Scientist: The target is an AraC-like DNA-binding protein from Chitinophaga: MAGSSSIRVSKRDMEAGKKVIAYIDSNYDQAITQESLSYSFNISVKNLQAAFQKLVKVSIHKYIEQKRLQAAMAMLEDDEYSIKEIFSKVGYSSQSHFGEFFKKHTGITPAQYRVRKTA

The starting minibinder is: SRERRELKALALELVKKEDAKLAYLMSGFKKLGISEEEAKKLGVDFNKLFNLINEMARAKSIEELKKANEKYKKVFAEYMKKLKEVQ

Folding the sequences together gives this model.
């Protein structure tokens, strides 16, 4: 409901949204669906989306993507991690999918990013 | 240091070049309808090339960089030959 900015988010739903944020912060590497979050945190998908929008101003999907990108960039800055270790640890199953994601959001490949950022 | 900046500049140049070559190779198999798993059964493991590019990106000296790039070139030439064989 893109035009439903008047939907009230209860205090209970705001607290569930905060718990979902904390869960994503620790589990962004896992397969996460809005349905699984709805079930686990006892909140409808619609109400979760509304609470999430108020709390972090982006969709759940976008928030997970942001956390994964931030983690990948941090790991790439450390020359101890291989690219395979990085994409696995941030929740991607293949090098090519991770590479496309990373280049889409940064404009360069993970290897190019590593050259520029490692000391 | 000037030496580190020169290493980083050369590494970036070579990594960009080899990234483009890998993308070309992968696109070649994709256009033939050959998946990454099917290519691996043919002896073409794209992860091996990705790993070599990462070695180049992590190189601590021009010598290490060039050695990793030479390994990359040998493997890439092998895989290009296999692409031509299946075209």
């Amino acid at each position: 409901m893109a035009g439903s900015s008047s939907i009230r988010v209860s205090k209970r739903d705001m607290e569930a949204g905060k718990k979902v944020i904390a869960y994503i912060d620790s589990n962004y590497d896992q397969a996460i669906t809005q349905e699984s979050l709805s079930y686990s945190f006892n909140i409808s998908v619609k109400n979760l989306q509304a609470a999430f929008q108020k709390l972090v101003k982006v969709s759940i999907h976008k928030y997970i993507e942001q956390k994964r990108l931030q983690a990948a960039m941090a790991m790439l800055e450390d020359d101890e991690y291989s690219i395979k270790e990085i994409f696995s640890k941030v929740g991607y199953s293949s090098q090519s999918h991770f590479g496309e994601f990373f280049k889409k959001h940064t404009g360069i490949t993970p290897a190019q990013y590593r050259v520029r950022k490692t000391a | 240091s000037r030496e580190r900046r020169e290493l980083k500049a050369l590494a970036l140049e070579l990594v960009k070049k080899e990234d483009a070559k890998l993308a070309y190779l992968m696109s070649g198999f994709k256009k033939l309808g050959i998946s990454e798993e099917e290519a691996k059964k043919l002896g073409v493991d794209f992860n091996k090339l990705f790993n070599l590019i990462n070695e180049m990106a992590r190189a601590k000296s021009i010598e290490e960089l060039k050695k990793a790039n030479e390994k990359y070139k040998k493997v890439f030439a092998e895989y290009m030959k296999k692409l031509k064989e299946v075209q």

Colleague: All structures and binding outcomes here come from computed models of the complex, not from measurements.

Scientist: The first round makes the replacements F50L and R58W in the binder. What changes?

Colleague: F50 rests against target Q95, while R58 hydrogen-bonds to the target's D79 backbone and lies against the like-charged R114. The variant ranks about the same, so the starting design stays. L50 still meets Q95, and W58 bonds to the target's Y81 backbone and contacts I83, I86 and R114. Gains and losses may cancel.

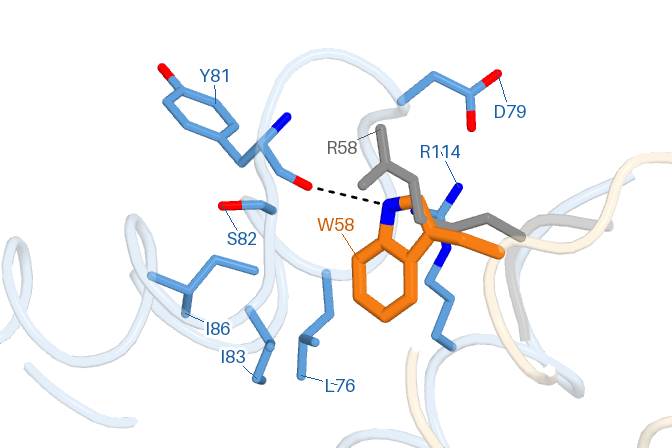
R58W is shown near target D79, Y81, I83, I86 and R114, with the old side chain gray, the new one orange and target residues blue. Only one of the repeated predictions is pictured each time, with dashes for its possible hydrogen bonds; the text counts only contacts that most of the models share.

Scientist: What about R4L with L12Y?

Colleague: In the binder's first helix, R4 touches target A119, and L12 nestles against target Q112, V115 and R116. This pair ranks worse. Y12 keeps those neighbours, but L4 has no lasting contact, and binder K8 loses its bond to the target's T118 backbone. Either replacement could be loosening this end of the helix.

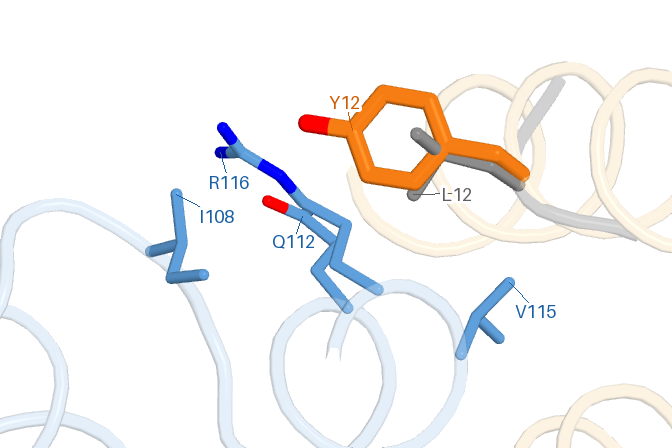
L12Y is shown with target Q112, V115 and R116.

Scientist: And L12I with K16N?

Colleague: Binder K16 shares target Q112 with L12 and sits near the positive target R116. Predicted binding is far weaker. The binder cannot be placed reliably, so there are no new contacts to explain the drop.

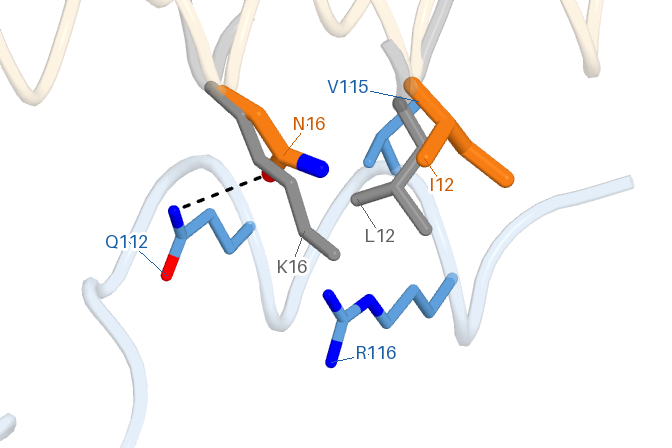
L12I and K16N appear beside target Q112, V115 and R116.

Scientist: Suppose L12I comes with D19E instead.

Colleague: D19, further along the same helix, hydrogen-bonds to target T109 and Q112. The result is expected to be a weaker binder. E19 keeps those bonds, but I12 reaches only target V115, and binder V15 loses Q112. Isoleucine branches nearer the backbone and may cover this patch less well than leucine, though its effect is not isolated.

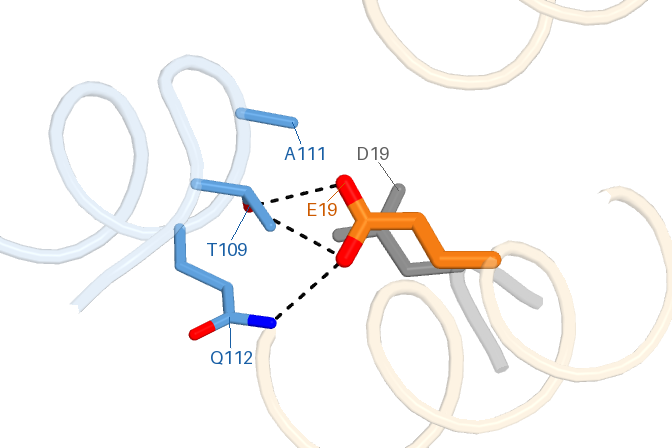
D19E is drawn with target T109, A111 and Q112.

Scientist: How does the round with K16I and N47D go?

Colleague: K16 lies against target Q112 near R116, and N47, in the binder's third helix, only grazes target Q95. This variant is predicted to bind more tightly and becomes the best design so far, carrying both replacements forward. I16 keeps the Q112 contact, D47 remains marginal, and binder N51 gains a hydrogen bond to Q95. Removing a positive charge near R116 plausibly relieves repulsion, but either replacement could contribute.

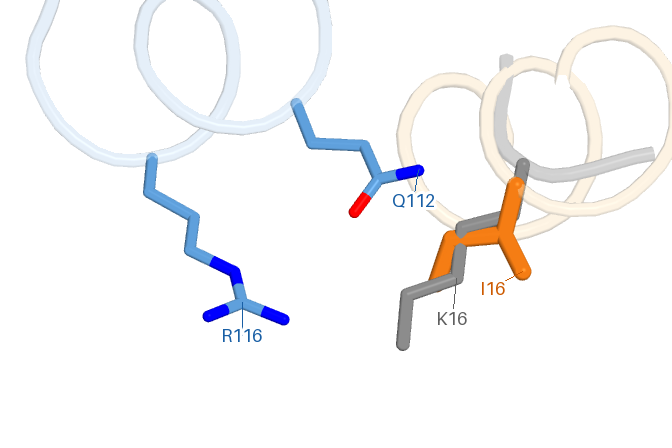
K16I is shown beside target Q112 and R116.

Scientist: From that design, what do K8R and L12Y do?

Colleague: K8 hydrogen-bonds to target T118, including its backbone, and L12 covers target Q112, V115 and R116. The pair ranks far worse, with no dependable binding arrangement. Larger side chains might crowd this stretch, but there are no contacts to confirm that.

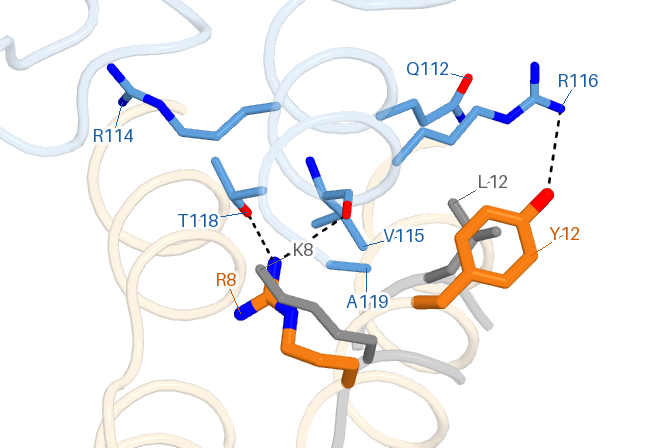
K8R and L12Y appear with target Q112, V115, R116 and T118.

Scientist: Next, A11V and A23E?

Colleague: A11 touches target V115, while A23 has no regular partner. The ranking is essentially unchanged, and neither is kept. V11 still meets V115, and E23 forms a salt bridge with target K103, but binder K8, N51 and N54 lose hydrogen bonds. Those losses may offset the new bridge.

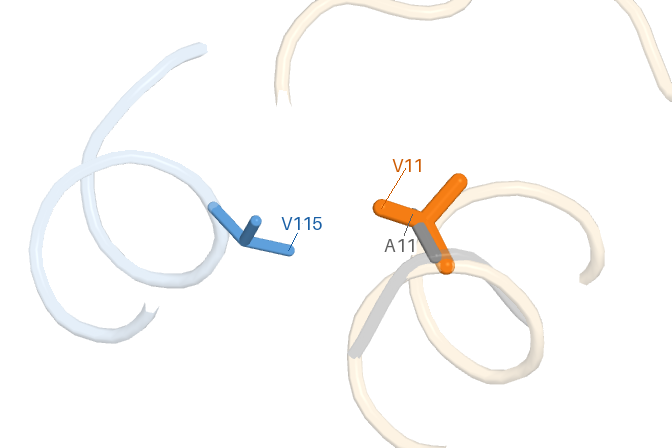
A11V is shown against target V115.

Scientist: What happens with F50L and N54L?

Colleague: In the third helix, F50 lies against target Q95 and S96, while N54 touches target I83 and hydrogen-bonds to R114. This is expected to be a far weaker binder, and its placement is uncertain. Leucine's side chain cannot make that bond. Since F50L is tolerated in the first round, suspicion falls on N54L, though the backgrounds differ.

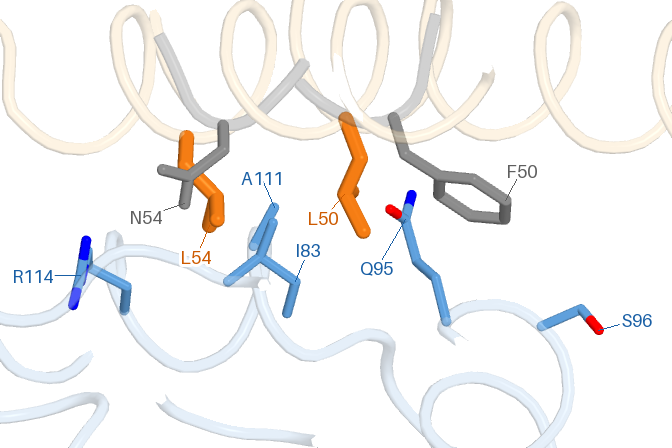
F50L and N54L are drawn with target I83, Q95, S96 and R114.

Scientist: And D19E together with D47N?

Colleague: D19 bonds to target T109 and Q112, and D47 skims target Q95. The variant ranks worse. E19 retains its bonds and N47 has no stable contact, while binder R4, K8 and L12 lose contacts with target A119, T118 and V115, respectively. The longer glutamate may shift the helix, or losing the charge at 47 may matter.

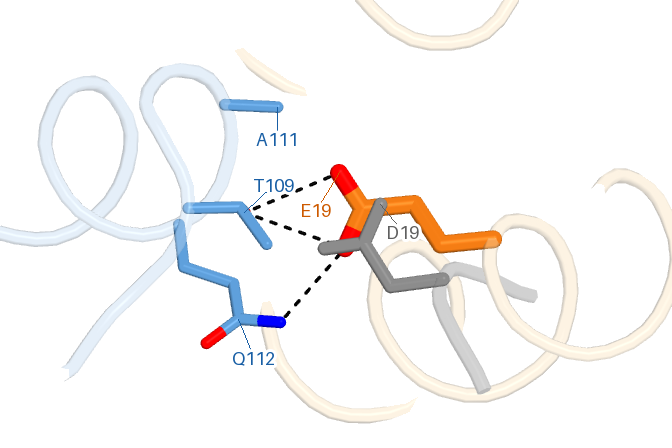
D19E appears beside target T109, A111 and Q112.

Scientist: How about K8V and I16D?

Colleague: K8 bonds to target T118, and I16 leans on target Q112. The design is predicted to bind far more weakly, with no trustworthy model of the complex. Valine lacks lysine's reach and amino group, and aspartate offers less nonpolar surface than isoleucine, so either might be responsible.

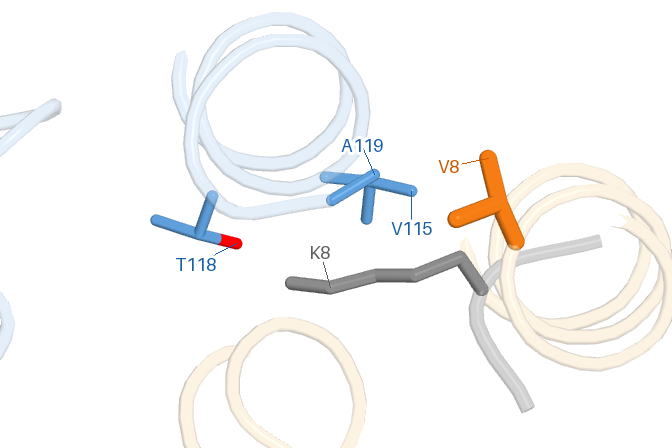
K8V is shown with target V115, T118 and A119.

Scientist: What comes of L12D with V15W?

Colleague: L12 sits on target Q112, V115 and R116, and V15 on target A111 and Q112. This round ranks far worse, and the binder finds no convincing position. Burying a charge and forcing a large ring between closely fitted helices could each be costly.

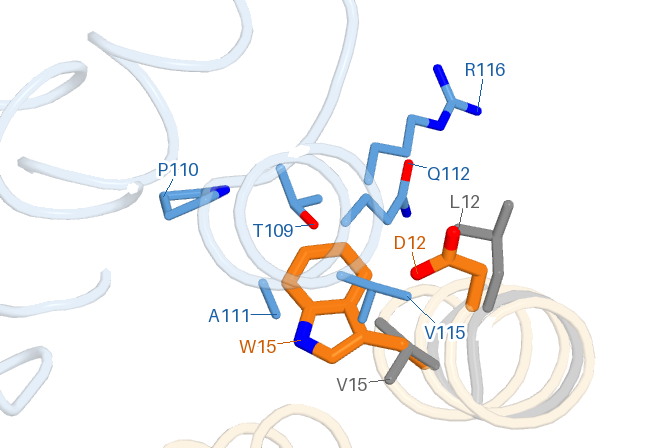
V15W and L12D are laid onto the earlier design's pose, near target A111, Q112, V115 and R116.

Scientist: And E36L with F50S?

Colleague: E36, in the second helix, hydrogen-bonds to target S96, and F50 covers target Q95 and S96. Weaker binding is predicted. L36 only brushes S96, while S50 bonds to Q95 and binder D47 to S96. Binder N54 also loses its bond to target R114. The new bonds apparently do not repay the lost ring and older bonds.

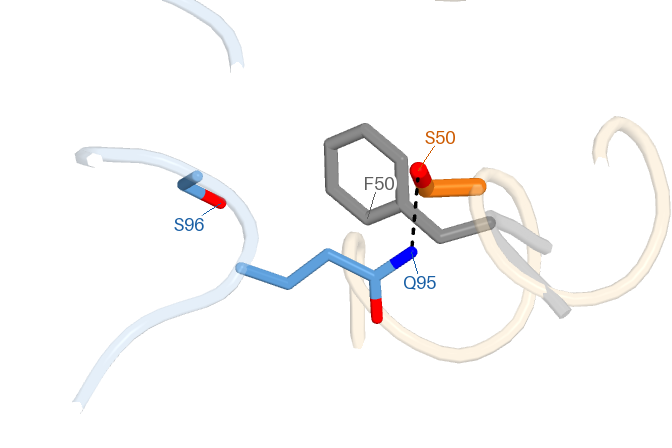
F50S is drawn beside target Q95 and S96.

Scientist: What do V15M and N54R give?

Colleague: V15 fits against target A111 and Q112, and N54 meets target I83 and R114. They give what is expected to be a much weaker binder, with no reliable placement. Methionine may be too long for its space, and arginine would probably bring positive charge close to R114.

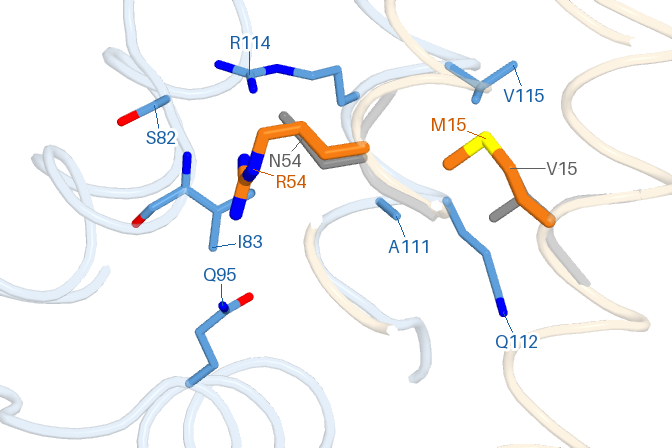
V15M and N54R are overlaid on the earlier design's pose, with target I83, A111, Q112 and R114.

Scientist: How do E36V and F50H fare?

Colleague: Again, E36 bonds to target S96, and F50 spans target Q95 and S96. The pair ranks far worse. V36 has no lasting contact, H50 keeps only Q95, and binder N51 loses its bond to Q95. Letting go of S96 from both positions likely contributes.

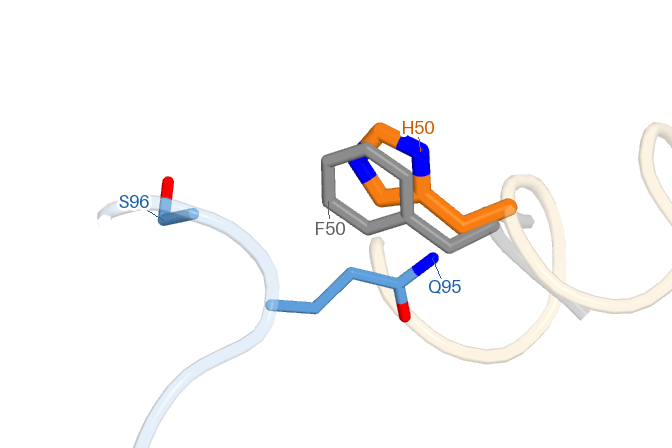
F50H appears with target Q95 and S96.

Scientist: What if F50S is paired with A57V?

Colleague: F50 covers the same patch, and A57 tucks against target A111 and R114. Binding is predicted to be far weaker. S50 bonds to target Q95, and V57 meets target R114 and V115 but not A111. Binder R4, A11 and L12 all lose contacts, suggesting that valine's extra bulk displaces the first helix, though the missing ring may also count.

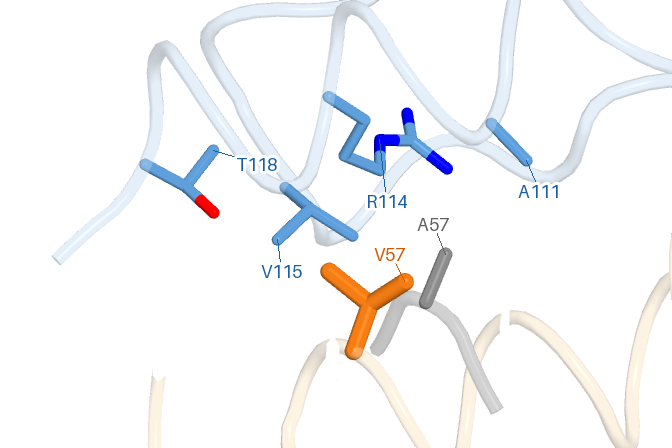
A57V is shown among target A111, R114, V115 and T118.

Scientist: What about the round with N54D and E78A?

Colleague: N54 touches target I83 and bonds to R114, while E78, in the binder's fourth helix, has no consistent target contact. This variant ranks far better and becomes the best design so far, with both replacements kept. D54 still rests on I83, now hydrogen-bonds to its backbone, and forms a salt bridge with R114. Binder R58 also gains contact with target S82. Aspartate adds a complementary charge with almost no change in size, which probably explains the gain, although an indirect effect of E78A cannot be excluded.

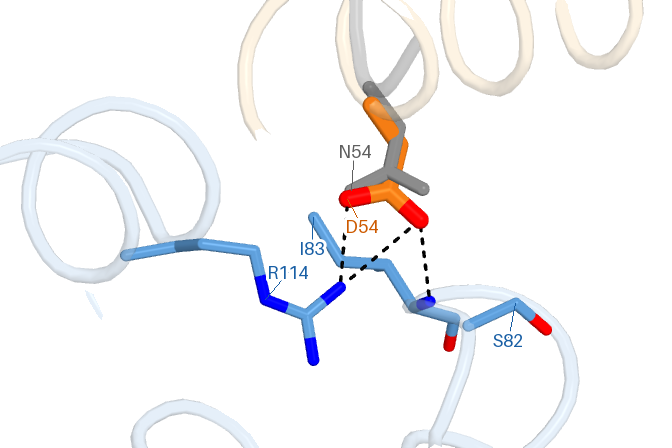
N54D is drawn with target S82, I83 and R114.

Scientist: Building on that, what do F50H and R58E do?

Colleague: F50 lies on target Q95 and S96, while R58 bonds to the target's D79 backbone and contacts S82 and R114. The variant is predicted to bind much more weakly. H50 hardly reaches its partners. E58 takes up the R114 salt bridge and the bond to the target's I83 backbone, and binder D54 loses both. The acids seem to compete for one site, and the poorer contact at 50 may add to the cost.

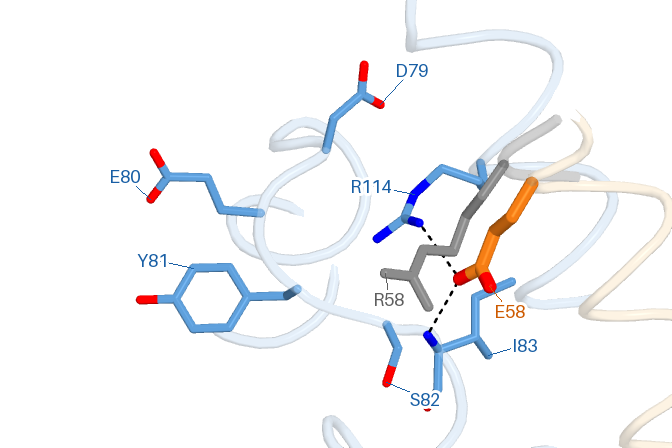
R58E appears near target D79, S82, I83 and R114.

Scientist: And E18Q with K21N?

Colleague: Both are first-helix positions with no persistent target contact. The design ranks about level, so neither is kept. Q18 and N21 do not engage the target either, which probably explains why little changes.

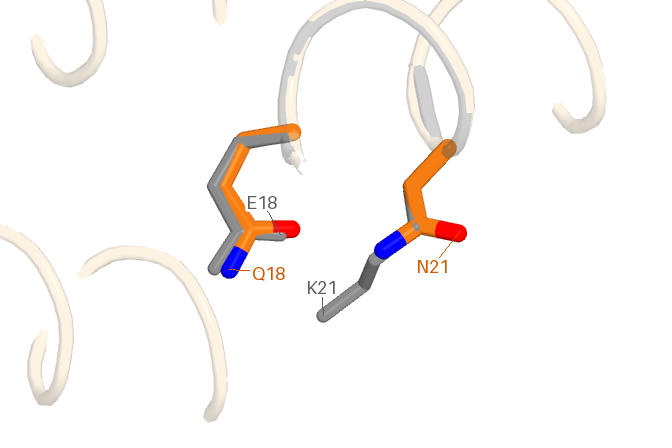
E18Q and K21N are shown, with no target residue close enough to draw.

Scientist: Which design is best overall?

Colleague: The one carrying K16I, N47D, N54D and E78A, which ranks far better than the start and has a confidently predicted interface. Its sequence is: SRERRELKALALELVIKEDAKLAYLMSGFKKLGISEEEAKKLGVDFDKLFNLIDEMARAKSIEELKKANEKYKKVFAAYMKKLKEVQ

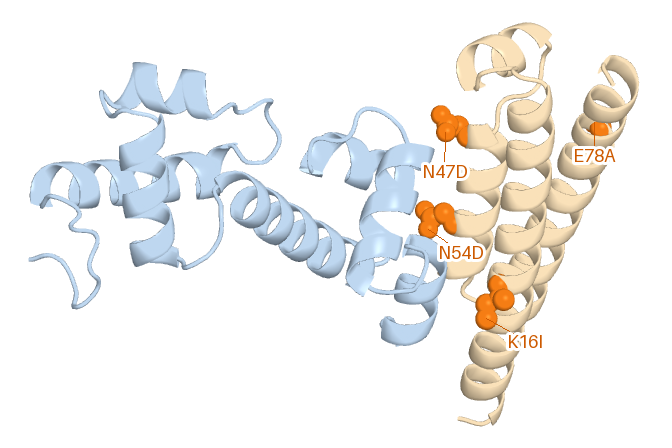
The whole final complex is shown with the target pale blue, the binder pale orange and the side chains that differ from the start as orange spheres.

Scientist: So what does this target want from a binder?

Colleague: The predictions favor a close nonpolar fit along the target helix from A111 to R116, supplied by binder A11, L12, V15, I16 and a small A57. Hydrogen bonds flank that strip, from binder R4 and K8 to target A119 and T118, and from binder D19 to target T109 and Q112.

They also favor a short acid at binder 54, facing target R114 and the I83 backbone, with binder R58 reaching the target's D79 backbone. At target Q95 and S96, they favor a sizeable hydrophobic residue at binder 50, supported by hydrogen bonds from binder E36 and N51.

Because the replacements come in pairs, the cautions are inferences. In the binder, the predictions argue against replacing K8, L12 or E36, enlarging 15, 19 or 57, putting serine or histidine at 50, using leucine or arginine at 54, and adding a competing acid at 58 beside D54.